# Side-chain chemistry of a minibinder against a lactoylglutathione lyase family protein

The site on this lactoylglutathione lyase family protein from Methanomicrobiales posed a mixed chemical problem. A binder had to cover hydrophobic residues such as methionine, proline and tryptophan while accommodating the acidic side chains among them.

Target sequence: MIPDCRLTAFVLFVSNIERSKRFYQNLLGLEIEMDLGVNVGFRNGLALWQKDFALNVIHGKQTPPVKGNDIEIYFETGSIEDAWETVCSQGVEVVHELREQPWGQRVFRVYDPDRFIVEFGEPMPAVILRMHREGMTEEEIAKKTTMPAEIMHQILVA

Starting 94-residue minibinder: GRRRRLKKYKELALEFLRRFRERFPDSPYFSFKIEELEGMEVGDADEFERRFLRFLYNLYLKLYRALDRLQGDPEAAEEMMEIRRDFAEKMRRA

Structure prediction before any mutation:
């Protein structure tokens, strides 16, 4: 069992992001929190991601399976290594293995039994604490994560 | 002194948020955060500092999720990273 997982987002991969945006705003009254162009997040945690961009990010140059790949749900866990080991030991179908983002966060993605994508990612406070335990200086951590030293100090001294 | 530095931090954070509002004008989040920060008066220095650092912490957590969502647009993602690096440097120098 993967401990300390928190559901953070539901993401629909959509063919026409402006059309989908209008559907959720007009029919359901959902309020946009962030419109980033290729990705739109609503205040309630629902997000829309332009499908061809999402699949390129998730699968890279691999050809995705014909079925599935229409949504992802995103969980944060402070126990990402334990989560990855659990997934591997139970033979869960992996979309991509544990990999590090440019800002230091590690993520991996799997398929559920219906081929919905489930993403697990590190919360950034856990990334900061990990880098510190691994011997990185505060300056090195700040440069890698782009986190201001004032915030990082709050995390490290807590 | 300390009060002057905290006022500078507030000014830098407002500049930071305004750059995001300009870049993502259809994202009401940044306007809400600007209004919230504008309403924080640097009165008691201890109280302001605690409030400001909590505000900035929650803002940064949200911005990391925004970076994740921008991976499909690498130019926009790099622009957000550059804005963040500039802000972190200005805070360090203040």
């Amino acid at each position: 069992m993967i401990p300390d997982c928190r559901l953070t987002a539901f993401v629909l991969f959509v063919s026409n992001i402006e059309r989908s945006k209008r559907f959720y705003q007009n029919l359901l009254g959902l309020e946009i929190e962030m419109d980033l162009g290729v990705n739109v997040g609503f205040r309630n945690g629902l997000a829309l991601w332009q499908k061809d961009f999402a699949l390129n990010v998730i699968h890279g140059k691999q050809t995705p399976p014909v079925k599935g790949n229409d949504i992802e749900i995103y969980f944060e866990t402070g126990s990402i290594e334990d989560a990855w080991e659990t997934v591997c030991s139970q033979g869960v179908e992996v979309v991509h293995e544990l990999r590090e983002q440019p800002w230091g966060q590690r993520v991996f993605r799997v398929y559920d039994p219906d081929r919905f994508i489930v993403e697990f990612g590190e919360p950034m406070p856990a990334v900061i604490l990990r880098m510190h335990r691994e011997g990185m200086t505060e300056e090195e951590i700040a440069k890698k994560t782009t986190m201001p030293a004032e915030i990082m100090h709050q995390i490290l001294v807590a | 002194g300390r009060r002057r530095r905290l006022k500078k931090y507030k000014e830098l954070a407002l500049e930071f948020l305004r750059r995001f509002r300009e870049r993502f004008p259809d994202s009401p989040y940044f306007s809400f955060k600007i209004e919230e920060l504008e309403g924080m008066e640097v009165g008691d220095a201890d109280e302001f500092e605690r409030r400001f650092l909590r505000f900035l912490y929650n803002l940064y957590l949200k911005l990391y999720r925004a970076l994740d969502r921008l991976q499909g647009d690498p130019e926009a993602a790099e622009e957000m990273m550059e804005i963040r690096r500039d802000f972190a440097e200005k805070m360090r120098r203040a």

All structures and outcomes here were computed from models of the interface, and none was measured. Each design edited the binder and was compared with the parent, the best design up to that point.

## 1. Binder positions 57 and 91

With p.Tyr57Phe and p.Met91Phe, the design ranked about level with the parent, which was retained. Phe57 lay against the target's Pro125, Ile151 and Ile155 just as tyrosine had, suggesting that the hydroxyl mattered little. Phe91 added target Pro148 to its existing contact with Glu150, without evident benefit.

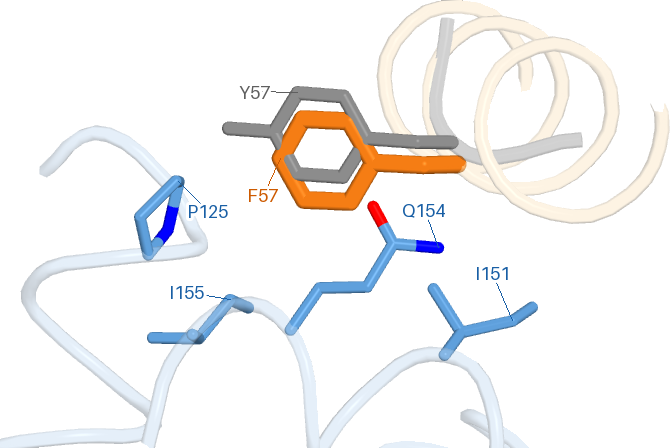
The p.Tyr57Phe edit by target Pro125, Ile151 and Ile155, with the old side chain gray, the new one orange and target residues blue. In every panel, a dashed line is a polar contact in that particular model; the description keeps to bonds found in a majority of the models.

## 2. Binder positions 69 and 91

The edits p.Arg69Thr and p.Met91His were together predicted to be harmful. Thr69 stayed against target Asn39 and gained a backbone hydrogen bond to Trp49, but lost arginine's contact with Leu36. His91 only grazed target Glu150. Either loss of packing could have outweighed the new bond.

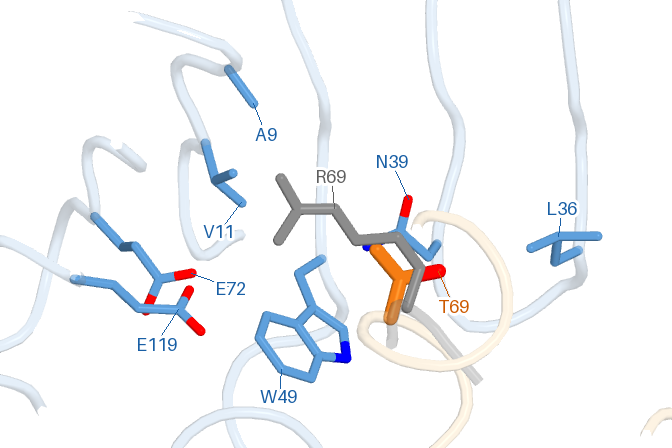
The p.Arg69Thr edit near target Leu36, Asn39 and Trp49.

## 3. Binder positions 61, 64 and 72

Combining p.Leu61Met, p.Tyr64Phe and p.Gly72Ile gave a design predicted to bind worse. Phe64 kept its packing, including target Trp103, Met124 and Met147, but lacked the hydroxyl that had bonded to the Thr145 backbone. Met61 shifted from target Pro125 to Met124, and Ile72 reached Val38, Phe53 and Val57. The lost hydrogen bond was one plausible cost.

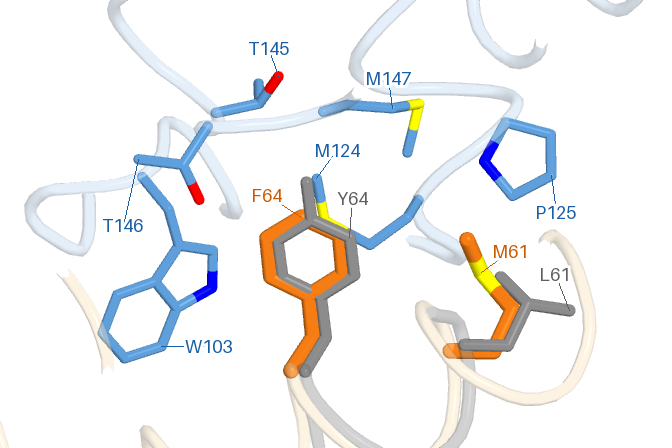
The p.Tyr64Phe and p.Leu61Met edits among target Trp103, Met124, Pro125 and Thr145.

## 4. Binder positions 32, 77 and 88

The design carrying p.Phe32Glu, p.Ala77Phe and p.Ala88Glu ranked higher and became the parent. Glu32 formed a salt bridge with target Arg43, which phenylalanine had hardly reached. Phe77 settled against target Pro102 and Trp103, where alanine had made no lasting contact. Glu88 traded target Pro148 for Ala142 and Thr146. Both charge pairing and aromatic packing may have helped.

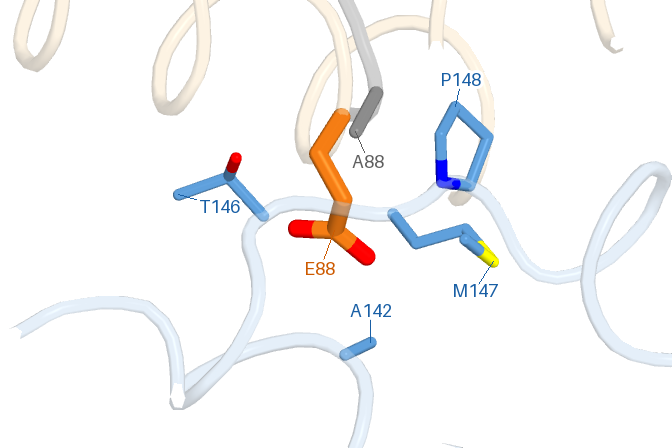
The p.Ala88Glu edit beside target Ala142, Thr146 and Pro148.

## 5. Binder positions 28 and 64

After p.Pro28Ala and p.Tyr64His, the design was expected to be a much weaker binder. Ala28 gave up proline's packing against target Ile32 and Glu33, making a backbone hydrogen bond with Glu33 instead. His64 preserved tyrosine's contacts, including the bond to target Thr145. Elsewhere, binder Tyr9 and Tyr60 lost hydrogen bonds to target Glu150 and Thr146, respectively, so the cost may have been spread across the interface.

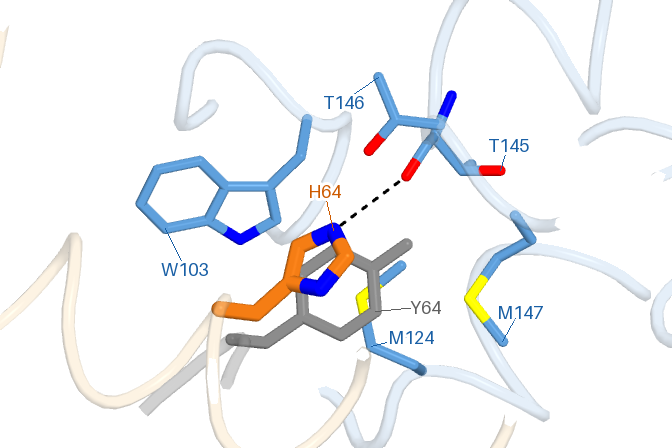
The p.Tyr64His edit among target Trp103, Met124, Thr145 and Met147.

## 6. Binder positions 30 and 77

The pair p.Phe30Val and p.Phe77Tyr ranked lower. The shorter Val30 scarcely reached target Met34, which phenylalanine had covered. Tyr77 lost steady contact with target Pro102 and Trp103, perhaps because its hydroxyl was poorly accommodated there.

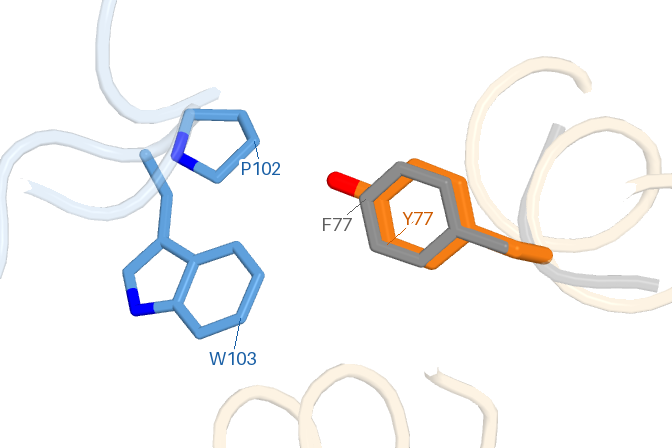
The p.Phe77Tyr edit near target Pro102 and Trp103.

## 7. Binder positions 24 and 91

Introducing p.Phe24Glu and p.Met91Ser was predicted to be harmful. Glu24 still touched target Leu36, but a carboxylate was probably a poorer partner for leucine than an aromatic ring, especially with target Asp35 nearby. Ser91 replaced methionine's packing on target Glu150 with only glancing contacts.

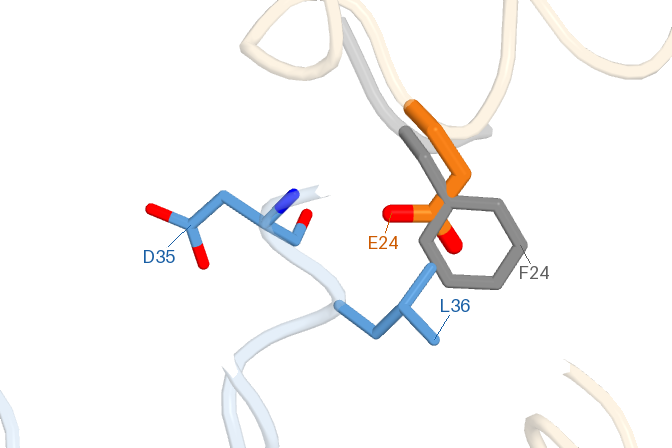
The p.Phe24Glu edit beside target Asp35 and Leu36.

## 8. Binder positions 57 and 67

With p.Tyr57Ala and p.Leu67Tyr, the design was predicted to bind worse. Ala57 touched target Gln154 and Ile155 but no longer Pro125 or Ile151, while Tyr67 met Trp103 as leucine had. Given the level result with Phe57 in design 1, removal of the ring was a likely cost.

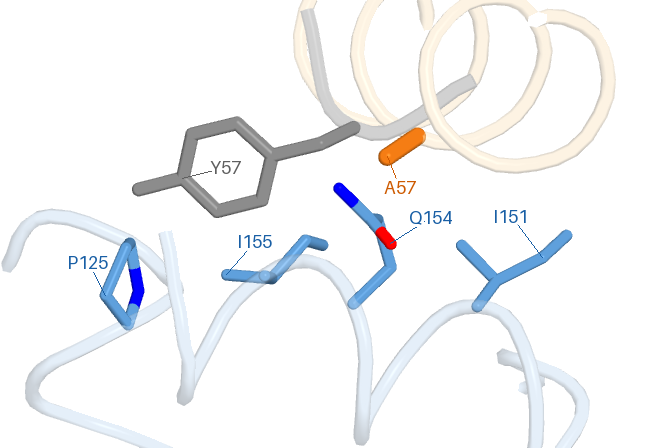
The p.Tyr57Ala edit facing target Pro125, Ile151, Gln154 and Ile155.

## 9. Binder positions 69 and 84

The edits p.Arg69Gly and p.Arg84Met gave an expected stronger binder, and both were carried forward. Gly69 exchanged packing on target Leu36 and Asn39 for a backbone hydrogen bond to Trp49. Met84 stayed against target Thr146 without arginine's hydrogen bond. Thr69 had also bonded to Trp49 in the lower-ranked design 2, so that bond alone did not explain the gain. Glycine's flexibility or the uncharged methionine may have contributed.

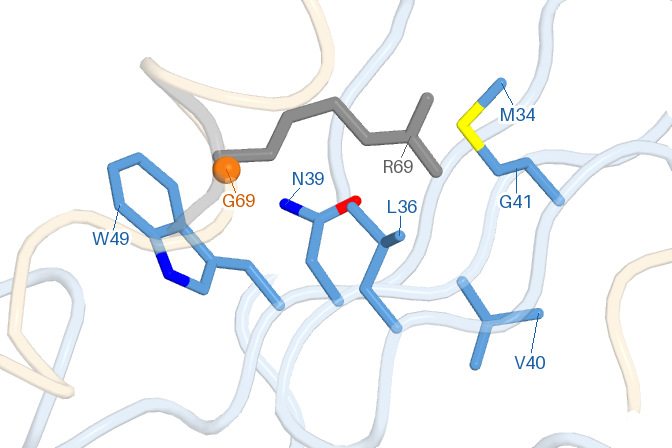
The p.Arg69Gly edit near target Leu36, Asn39 and Trp49.

## 10. Binder positions 64 and 65

Together, p.Tyr64Trp and p.Arg65Leu ranked below the parent. Trp64 kept tyrosine's contacts and added packing on target Thr145, whereas Leu65 largely withdrew from target Tyr74, against which arginine had rested. Binder Tyr57 also lost target Ile151, hinting that the edits had disturbed packing farther along the helix.

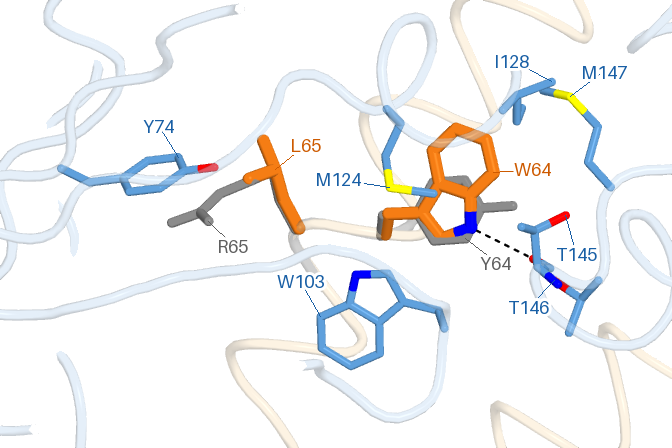
The p.Tyr64Trp and p.Arg65Leu edits near target Tyr74, Trp103, Met124 and Thr145.

## 11. Binder positions 65, 72 and 91

The design with p.Arg65Ile, p.Gly72Arg and p.Met91Phe was predicted to bind far worse. Ile65 lost target Tyr74. Arg72 lay against target Phe53, Asn56 and Val57 and hydrogen-bonded to Asn56, where glycine had made little contact, and Phe91 again added Pro148. These contacts did not explain so large a drop, though replacing a loop glycine may have strained the backbone.

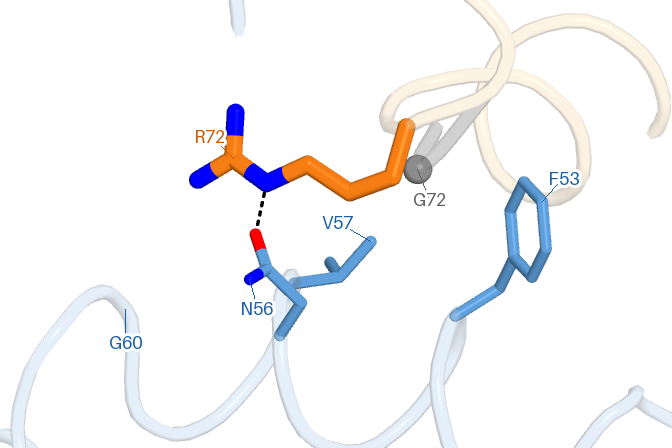
The p.Gly72Arg edit by target Phe53, Asn56 and Val57.

## 12. Binder positions 53 and 56

A weaker binder was expected from p.Leu53Pro and p.Leu56Phe. Pro53 kept target Gln154 but lost Glu150, and Phe56 met Ile151 as leucine had. Proline lacks the amide hydrogen used in helical bonding and may have distorted the binder's third helix, consistent with binder Tyr57 losing target Ile151.

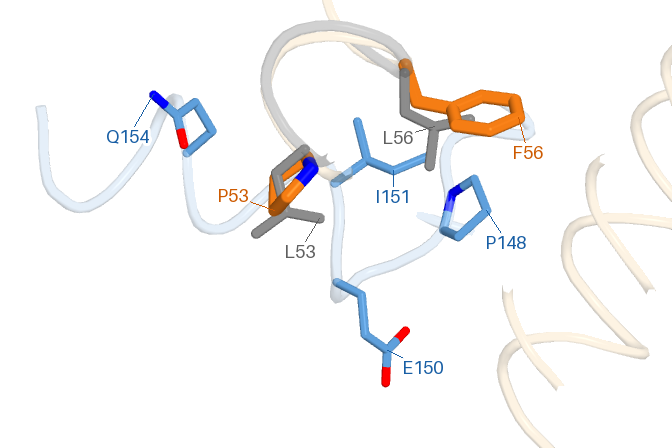
The p.Leu53Pro and p.Leu56Phe edits opposite target Glu150, Ile151 and Gln154.

## 13. Binder positions 64 and 65

The combination of p.Tyr64Asn and p.Arg65Ile ranked lower. The small, polar Asn64 retained only target Met124, losing Trp103, Met147 and the hydrogen bond to Thr145. Ile65 again failed to hold target Tyr74. Both side chains were probably too short to fill the space vacated.

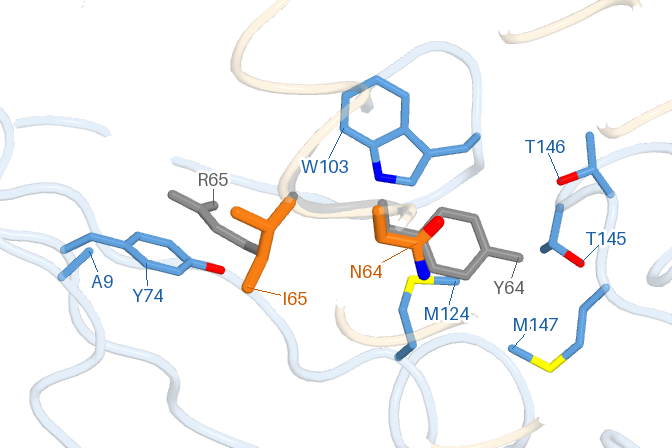
The p.Tyr64Asn and p.Arg65Ile edits near target Tyr74, Trp103, Met124 and Met147.

## 14. Binder positions 27 and 49

With p.Ser27Ala and p.Glu49Tyr, the design was predicted to bind better and replaced the parent. Ala27 remained against target Met34 but lost serine's hydrogen bond to the Asp35 backbone. Tyr49 just brushed target Glu150, where glutamate had made no steady contact. The contacts offered little explanation, although removing a negative charge near Glu150 may have helped.

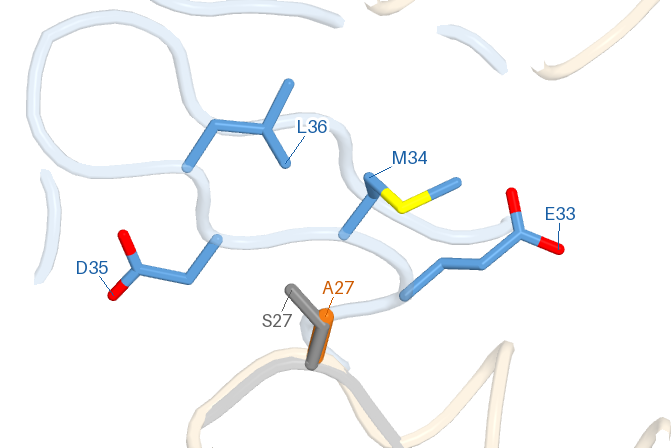
The p.Ser27Ala edit beside target Met34 and Asp35.

## 15. Binder positions 53 and 70

The edits p.Leu53Ala and p.Leu70Lys were predicted to be very harmful. Ala53 kept target Gln154 but lost Glu150. Lys70 stayed on target Leu36, bonded to its backbone and reached Val38. Placing a charge against these hydrophobic residues, or shrinking position 53, may have cost more than the new contacts returned.

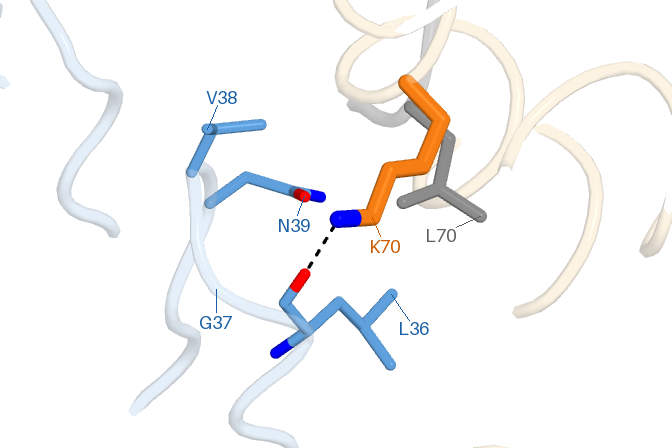
The p.Leu70Lys edit by target Leu36 and Val38.

## The resulting binder

Design 14 was the best overall and ranked far higher than the start, with a confidently predicted interface. It carried p.Ser27Ala, p.Phe32Glu, p.Glu49Tyr, p.Arg69Gly, p.Ala77Phe, p.Arg84Met and p.Ala88Glu.

Final sequence: GRRRRLKKYKELALEFLRRFRERFPDAPYFSEKIEELEGMEVGDADEFYRRFLRFLYNLYLKLYRALDGLQGDPEAFEEMMEIMRDFEEKMRRA

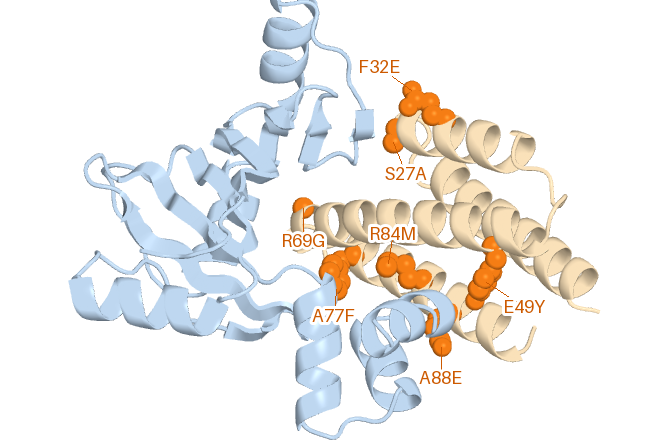
The final complex, with the target pale blue, the binder pale orange and side chains that differ from the start as orange spheres.

## What the target wants from a binder

Because edits were always combined, the preferences at single positions were inferences. The predictions favored a largely hydrophobic face on the binder's third helix: leucines at 53 and 56, an aromatic ring at 57 over target Pro125, Ile151 and Ile155, and tyrosine at 64 against Trp103, Met124 and Met147, bonded to the Thr145 backbone. They also favored binder Arg65 on target Tyr74, Phe77 on Pro102 and Trp103, and Phe24, Phe30 and Leu70 covering Met34 and Leu36.

Around that core, the higher-ranked designs paired binder Glu32 with target Arg43, placed Gly69 by Trp49, set Met84 and Glu88 against Thr146, and carried Ala27 and Tyr49. The predictions disfavored shrinking the packing residues, putting charges against target Leu36, inserting proline at binder position 53 and replacing binder Gly72 with a bulky residue. An added contact or hydrogen bond was not enough to ensure a better predicted binder.